Biochemist: The target is a PUA domain-containing protein from a Candidatus Bathyarchaeota archaeon.

Target sequence: MERIYRARRTMRRKEARELLKEASNLFGEIETGLVEEAKLDDEIWIYLIDGSPMMARKGGNLIPLLTSPAIDRLPSIYIDMGAVPHICKGADVMIPGIVDVETDFGAGSLIAVRDIRHRKALSIGRALLSSGEIKKGGRGRAVENIHYVGDKIWKTLHS

Starting binder: QEIDLSGLDFELTEGMKMYLIQLTESFIENGAKVSQKSAILLFKLAEKFESKELFKLAVKLVKKAKEEGQEFDDGKIEKARYEAFEFEPQ

This is the structural model for those sequences.
């Protein structure tokens, strides 16, 4: 599998340590190793550990990749099957599209967005509302869609 | 543990194709069941998305399901498979 990165380099020790600490706070401890930083474009960075892509930074958000086992440590929301096509185009998750909330979380938390029928993760997002606020129901945006199956990050990892 | 694609709106987007590919791969690896209706639909979607990868995965999923004891109407399955890629079934 070829990777098309514009700038790939070993991170300096201090930078790598700060990145791994940030990642640990957001989605749990990441296996340590040689940390590389790779620029996908002006807005997206990919981070590799021992040659394997593990994380991305997009729009200031550090996230695990959908291919990473770290997504299993994130709180999950389960969306209606009717919402799946919209999420796969990059739409945010709206309150009415959420069928179930697995665990409690606060606003700002990273969220694994999963379909209700097969429980398959299709997006990593950031909670705009807490789980409590979502459970109250209503309308509006609940989760900002950051990384989804078929997006630019995904295509680079699977091209 | 069964693929159920009923009621899903199948927009022809890259994201939907990749979702279906990932889902199918996951169920092959975990030995999930597939209904005859869903298997037939996967072949039709492989054609609509023009995806040889999804087609090959659908073939593999049905083969593995049969090996694990699932029963299908082979005539209906082969018809769907043929219609999806009648000139290039592999």
């Amino acid at each position: 599998m070829e990777r098309i990165y514009r700038a790939r380099r070993t991170m300096r020790r201090k930078e790598a340590r700060e990145l791994l600490k940030e990642a640990s706070n957001l989605f749990g401890e990441i296996e340590t190793g040689l940390v590389e930083e790779a620029k996908l474009d002006d807005e997206i960075w990919i981070y590799l550990i021992d040659g394997s892509p593990m994380m991305a930074r997009k729009g200031g958000n550090l996230i695990p990749l959908l291919t990473s086992p770290a997504i299993d440590r994130l709180p999950s929301i389960y969306i209606d099957m009717g919402a799946v096509p919209h999420i796969c185009k990059g739409a945010d998750v709206m309150i009415p599209g959420i069928v179930d909330v697995e665990t409690d979380f606060g606003a700002g938390s990273l969220i694994a967005v999963r379909d209700i029928r097969h429980r398959k993760a299709l997006s990593i997002g950031r909670a705009l509302l807490s789980s409590g606020e979502i459970k109250k129901g209503g309308r509006g945006r609940a989760v900002e869609n950051i990384h989804y199956v078929g997006d630019k990050i995904w295509k680079t990892l699977h091209s | 543990q069964e693929i159920d694609l009923s009621g899903l709106d199948f927009e022809l987007t890259e994201g939907m194709k990749m979702y279906l590919i990932q889902l199918t791969e996951s169920f092959i690896e975990n030995g999930a069941k597939v209904s005859q209706k869903s298997a037939i639909l996967l072949f039709k979607l492989a054609e609509k998305f023009e995806s040889k990868e999804l087609f090959k995965l659908a073939v593999k999923l049905v083969k593995k399901a049969k090996e694990e004891g699932q029963e299908f109407d082979d005539g209906k399955i082969e018809k769907a498979r043929y219609e999806a890629f009648e000139f290039e079934p592999q």

Structural biologist: Every structure and binding outcome here is a prediction from modeled complexes, not a measurement.

Biochemist: If E11S and M16F go into the binder, is the predicted complex more or less stable?

Structural biologist: Less stable, with no reliable pose. In the starting binder, loop residue E11 forms a salt bridge with target K89, and M16, in the first helix, rests against target V84, P85 and C88. Serine loses the charge and phenylalanine may fit poorly; either could be responsible.

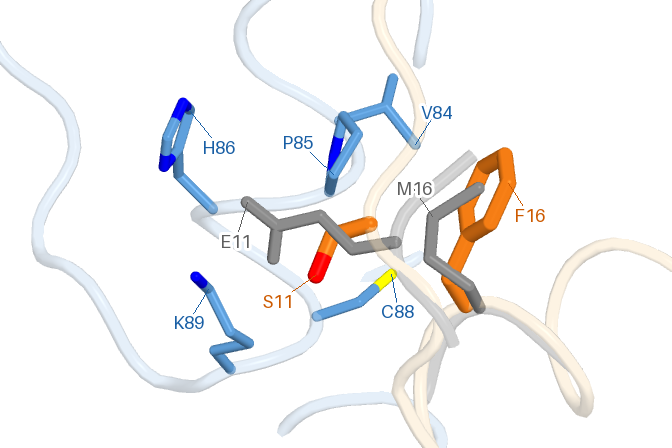
M16F and E11S near target V84, P85, C88 and K89, with old side chains gray, new ones orange and target residues blue. In every panel, a dashed line is a polar contact in that particular model; only those that persist from model to model count as bonds in the text.

Biochemist: Can the L8M variant out-bind the running best?

Structural biologist: Yes, it is predicted to, and it becomes the running best. This loop residue keeps target M81 and trades P85 for V84. Unbranched, flexible methionine may settle better on that hydrophobic patch.

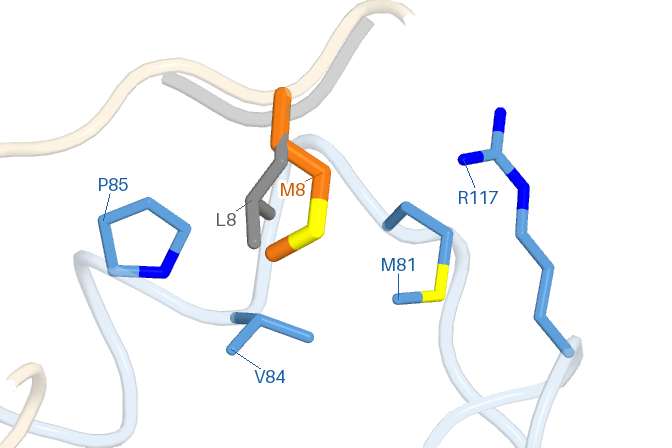
L8M beside target M81, V84 and P85.

Biochemist: Is predicted binding enhanced by Q1N with S35T?

Structural biologist: Yes, enhanced, and both carry forward. Binder residue 1 only grazes target R117 and H118 before, and R117 after, while residue 35 makes no lasting contact. The contacts don't explain the gain.

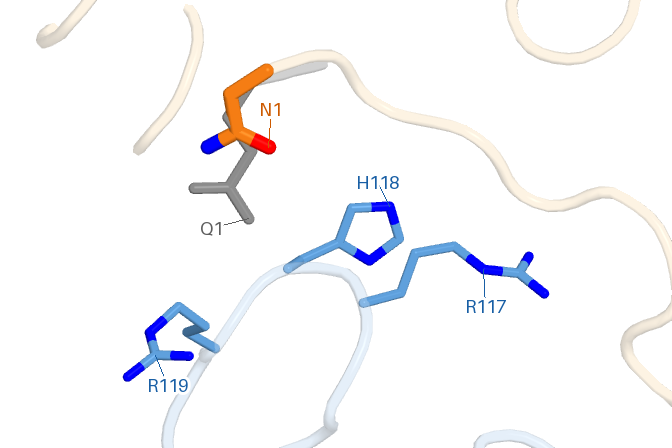
Q1N near target R117 and H118.

Biochemist: What do S6V, D9F and E14L do to modeled stability?

Structural biologist: It falls sharply, and no dependable pose emerges. In the running best, S6's backbone hydrogen-bonds to target R117, D9 brushes P85, and E14 lies against G150 and K155. Hydrophobic replacements may suit these polar surroundings poorly, but their effects can't be separated.

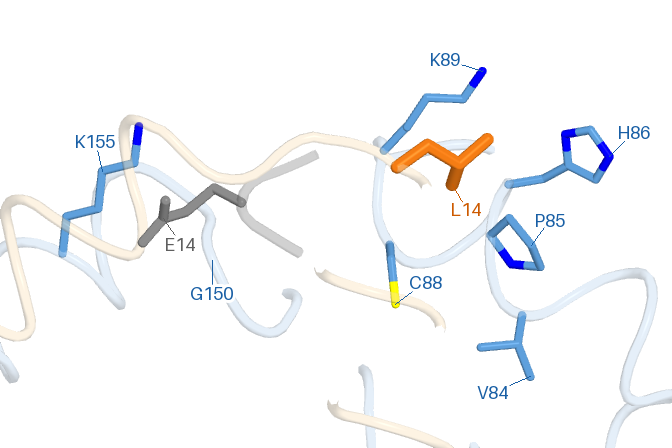
E14L overlaid on the earlier pose, near target G150 and K155.

Biochemist: Can M18E beat the running best?

Structural biologist: No, the prediction is a tie, so it isn't kept. This helix position retains target G150 and W154, adding V149 and a hydrogen bond to W154. Binder E14 loses G150, perhaps offsetting that.

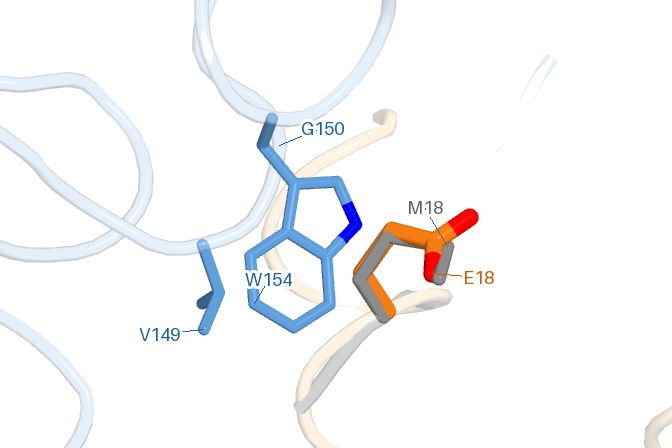
M18E beside target V149, G150 and W154.

Biochemist: Do L5K, Y19G and L23S enhance predicted binding?

Structural biologist: No, it is greatly diminished, with no trustworthy pose. Binder Y19 ordinarily sits against target V84, D115 and K120 and hydrogen-bonds to D115 and H118. L23 leans on H118, while L5 skims R117 and H118. Stripping the helix side chains plausibly hollows out the interface, though lysine near R117 could also hurt.

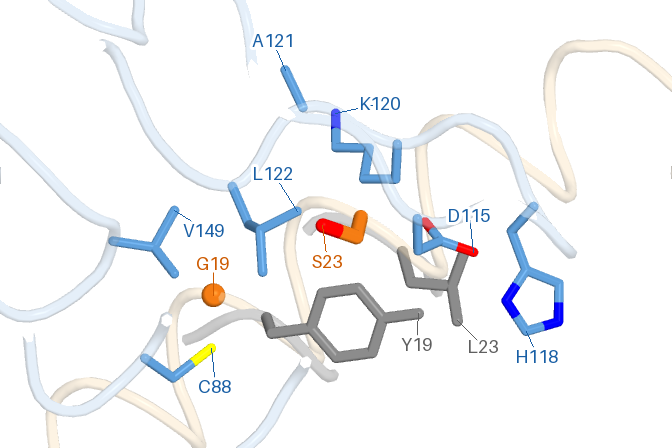
Y19G and L23S overlaid on the earlier pose, near target D115, H118 and K120.

Biochemist: With L5R and E11D, is the modeled complex more or less stable?

Structural biologist: Much less stable, and its arrangement is uncertain. Aspartate keeps binder E11's charge but may be too short for target K89. Arginine also brings positive charge near target R117, so the blame is unresolved.

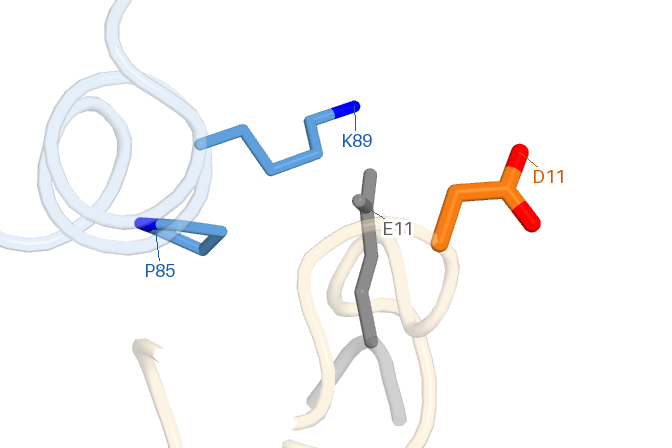
E11D overlaid on the earlier pose, near target P85 and K89.

Biochemist: Can G15F with Q22E out-bind the running best?

Structural biologist: No, it is predicted to fall far short, without a convincing pose. Binder G15 lies close to target C88, V149 and G150, where a ring may not fit. Q22, further along the helix, normally contacts K120 and W154. This trial alone can't separate them.

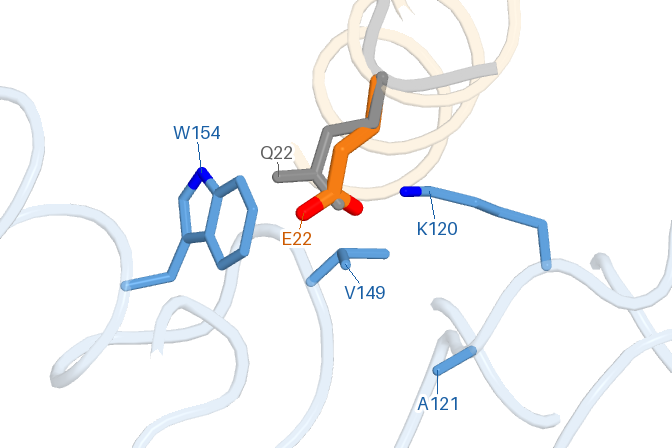
Q22E overlaid on the earlier pose, near target K120 and W154.

Biochemist: Is computed binding enhanced by D9I and E11V?

Structural biologist: No, strongly diminished. Binder residue 9 still only grazes target P85, but V11 loses the K89 salt bridge, and binder M16 loses C88. That again suggests glutamate matters at 11, though it never changes alone.

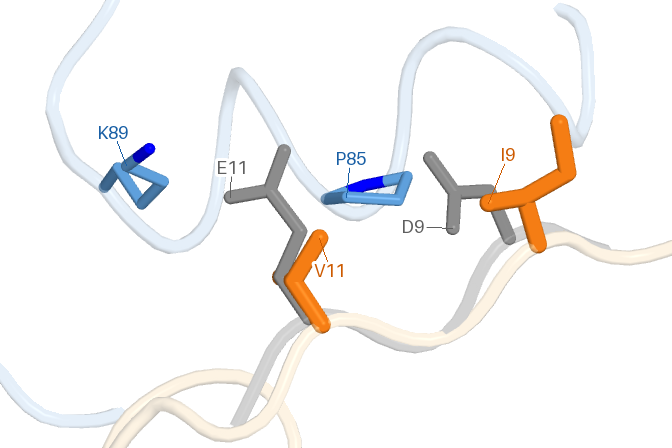
E11V and D9I near target P85 and K89.

Biochemist: Does Q22E alone make the predicted complex more or less stable?

Structural biologist: About equally stable, so Q22 stays. Glutamate keeps target W154 and gives up K120, apparently at little cost. That points to G15F as the main problem in the earlier pair.

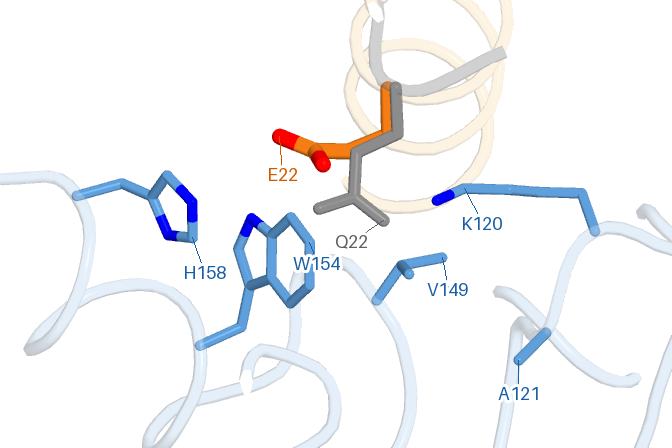
Q22E beside target K120 and W154.

Biochemist: Can Y19I with Q22M outdo the running best?

Structural biologist: No, it falls far short in the prediction, with no reliable placement. Isoleucine lacks tyrosine's ring and the hydroxyl for bonding to target D115 and H118. That seems the likelier cause, though Q22M may contribute.

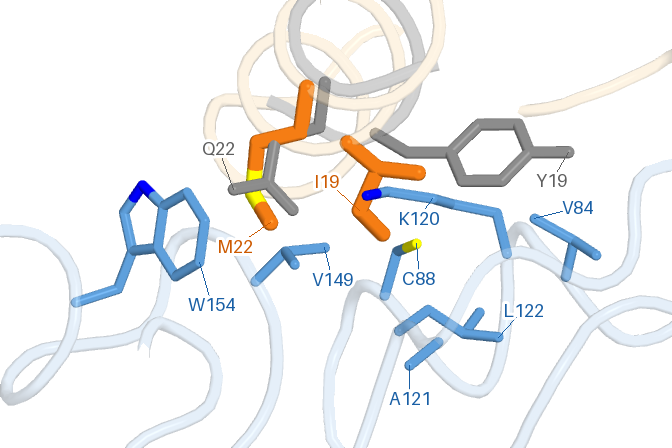
Y19I and Q22M overlaid on the earlier pose, near target V84, K120 and W154.

Biochemist: Does D4H enhance predicted binding?

Structural biologist: No, it is much diminished. Histidine keeps this loop's backbone hydrogen bonds to target R117 and H118, and even adds a bond to R117. Elsewhere, binder L23 gains target K120, but M8 loses V84, E14 loses G150 and Y19 loses K120. The bulkier ring may shift the whole binder.

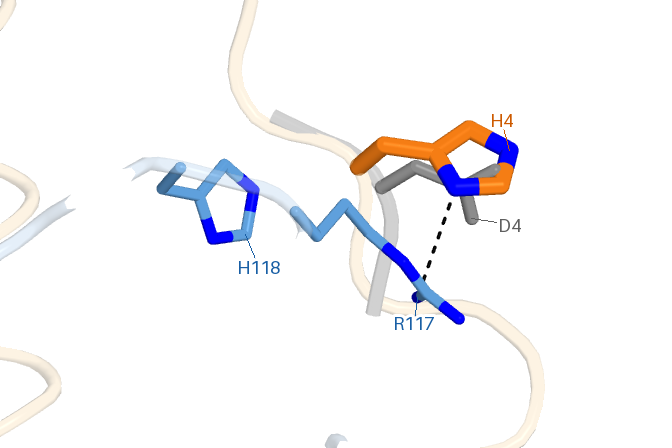
D4H beside target R117 and H118.

Biochemist: If L5M, Y19F and Q22Y go in, how does modeled stability change?

Structural biologist: It drops. Binder M5 merely brushes target R117. F19 contacts V84, C88, K120 and L122 but loses the hydrogen bonds to D115 and H118, while Y22 adds T67 and V149. Binder M8 and E14 also lose contacts. The extra packing apparently can't make up for those losses.

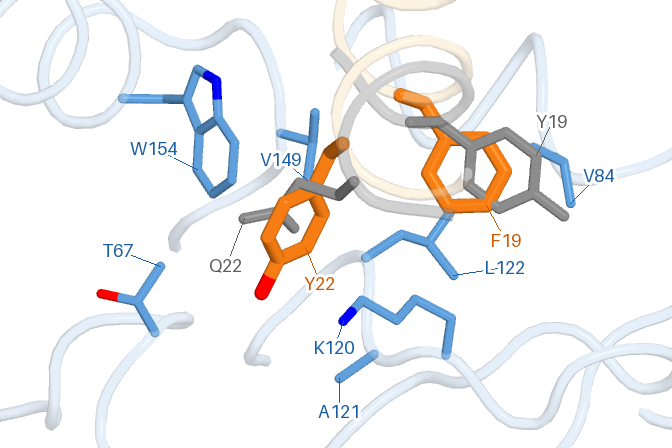
Y19F and Q22Y near target T67, V84, K120, L122, V149 and W154.

Biochemist: Can M18E, E86K and F87S together out-bind the running best?

Structural biologist: Yes, in the prediction, and all three carry forward. Binder E18 again adds target V149 and the W154 hydrogen bond, while loop residues 86 and 87 make no lasting target contact. Since M18E alone ties, the gain seems to need one or both loop mutations, for reasons the contacts don't reveal.

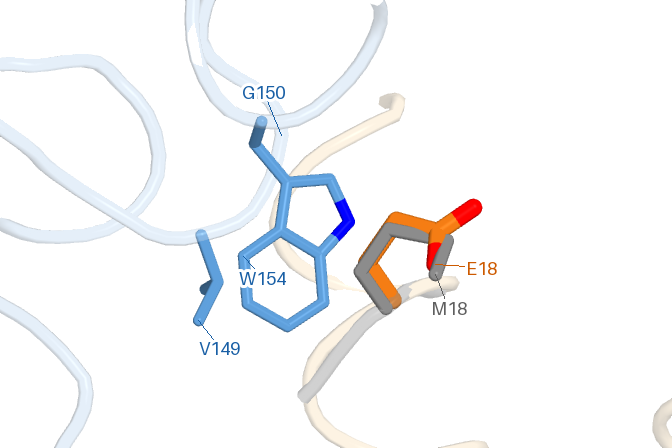
M18E against target V149, G150 and W154.

Biochemist: Is predicted binding enhanced by I3E, L5E and F27I?

Structural biologist: No, greatly diminished. The glutamates lose their predecessors' light contact with the target, I27 barely reaches target H118 where phenylalanine rested, and binder D4 and S6 lose their backbone hydrogen bonds. Hydrophobic residues at 3 and 5 may help position that loop.

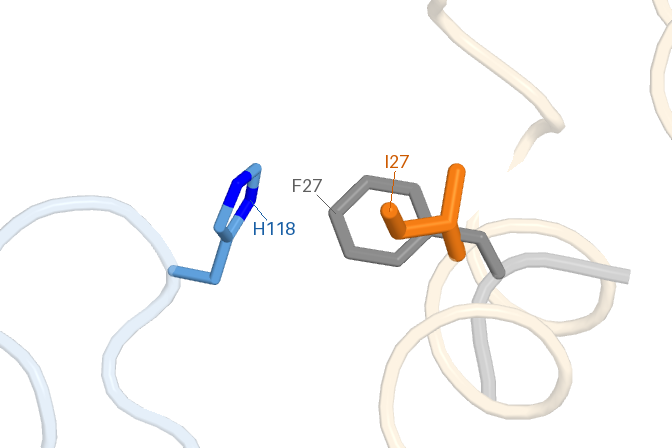
F27I near target H118.

Biochemist: With I3L, M8L and Q22P, is the computed complex more or less stable?

Structural biologist: Far less stable. Binder L3 now rests on target H118, and L8 keeps M81 and V84, but P22 loses W154. Binder E11, E14 and Y19 lose contacts too. Proline may distort the helix, though it isn't isolated here.

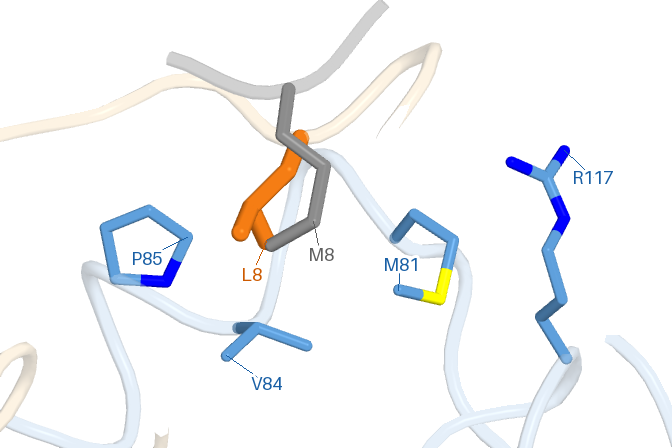
M8L beside target M81 and V84.

Biochemist: Can E18P surpass the running best?

Structural biologist: No, it is predicted to fall far short. Proline keeps target V149, G150 and W154 but loses the hydrogen bond. Methionine manages without that bond, so backbone distortion seems likelier: despite new contacts further along the helix, binder E11 loses target K89 and M8 loses V84.

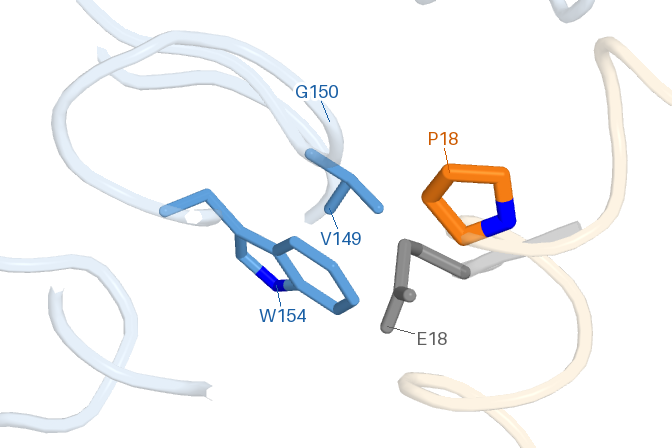
E18P beside target V149, G150 and W154.

Biochemist: Does D4N enhance modeled binding?

Structural biologist: No, it is essentially unaltered, so D4 stays. Asparagine preserves the backbone bonds to target R117 and H118. Taken with D4H, this suggests size matters more here than charge.

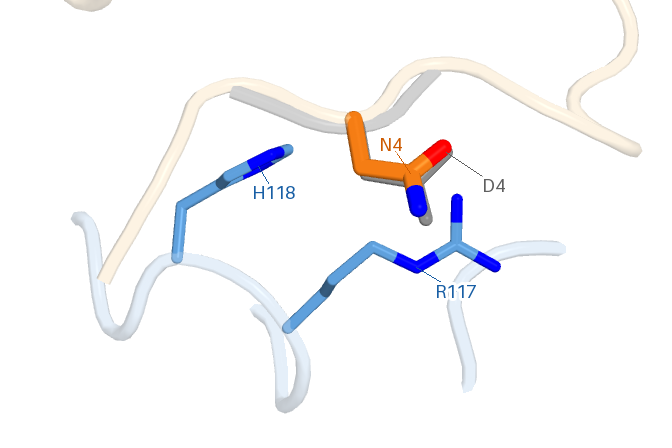
D4N beside target R117 and H118.

Biochemist: Which design is best overall?

Structural biologist: The one carrying Q1N, L8M, M18E, S35T, E86K and F87S. It is predicted to bind far better than the start, with a confidently modeled interface.

Its sequence: NEIDLSGMDFELTEGMKEYLIQLTESFIENGAKVTQKSAILLFKLAEKFESKELFKLAVKLVKKAKEEGQEFDDGKIEKARYEAFKSEPQ

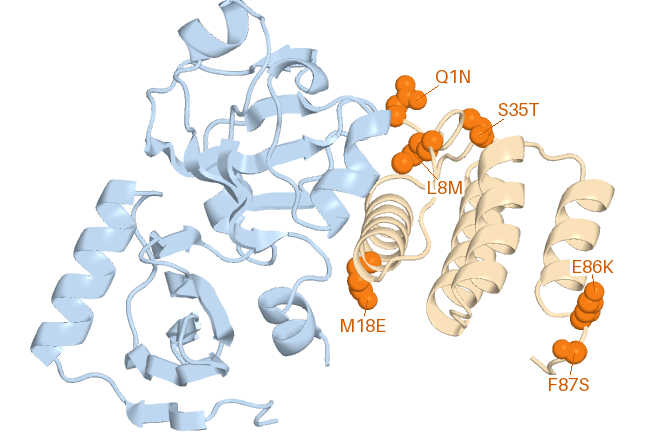
The final complex, with the target pale blue, the binder pale orange and side chains changed from the start as orange spheres.

Biochemist: What does this target want from a binder?

Structural biologist: The predictions favor a loop whose backbone bonds to target R117 and H118 through binder positions 4 and 6, with compact aspartate or asparagine at 4. They favor methionine at 8 on the target's hydrophobic M81 and V84, and glutamate at 11 reaching K89.

Along the binder's helix, the favored design has E14 by target K155, M16 on V84, P85 and C88, glycine at 15, Y19 bonding to D115 and H118, and L23 and F27 against H118. Facing target W154, position 18 accepts methionine or glutamate, and 22 glutamine or glutamate.

The predictions disfavor histidine at 4 and proline at 18. Less certainly, because these mutations come in groups, they argue against proline at 22, bulk at 15, charge at 3 or 5, and replacing E11 or Y19.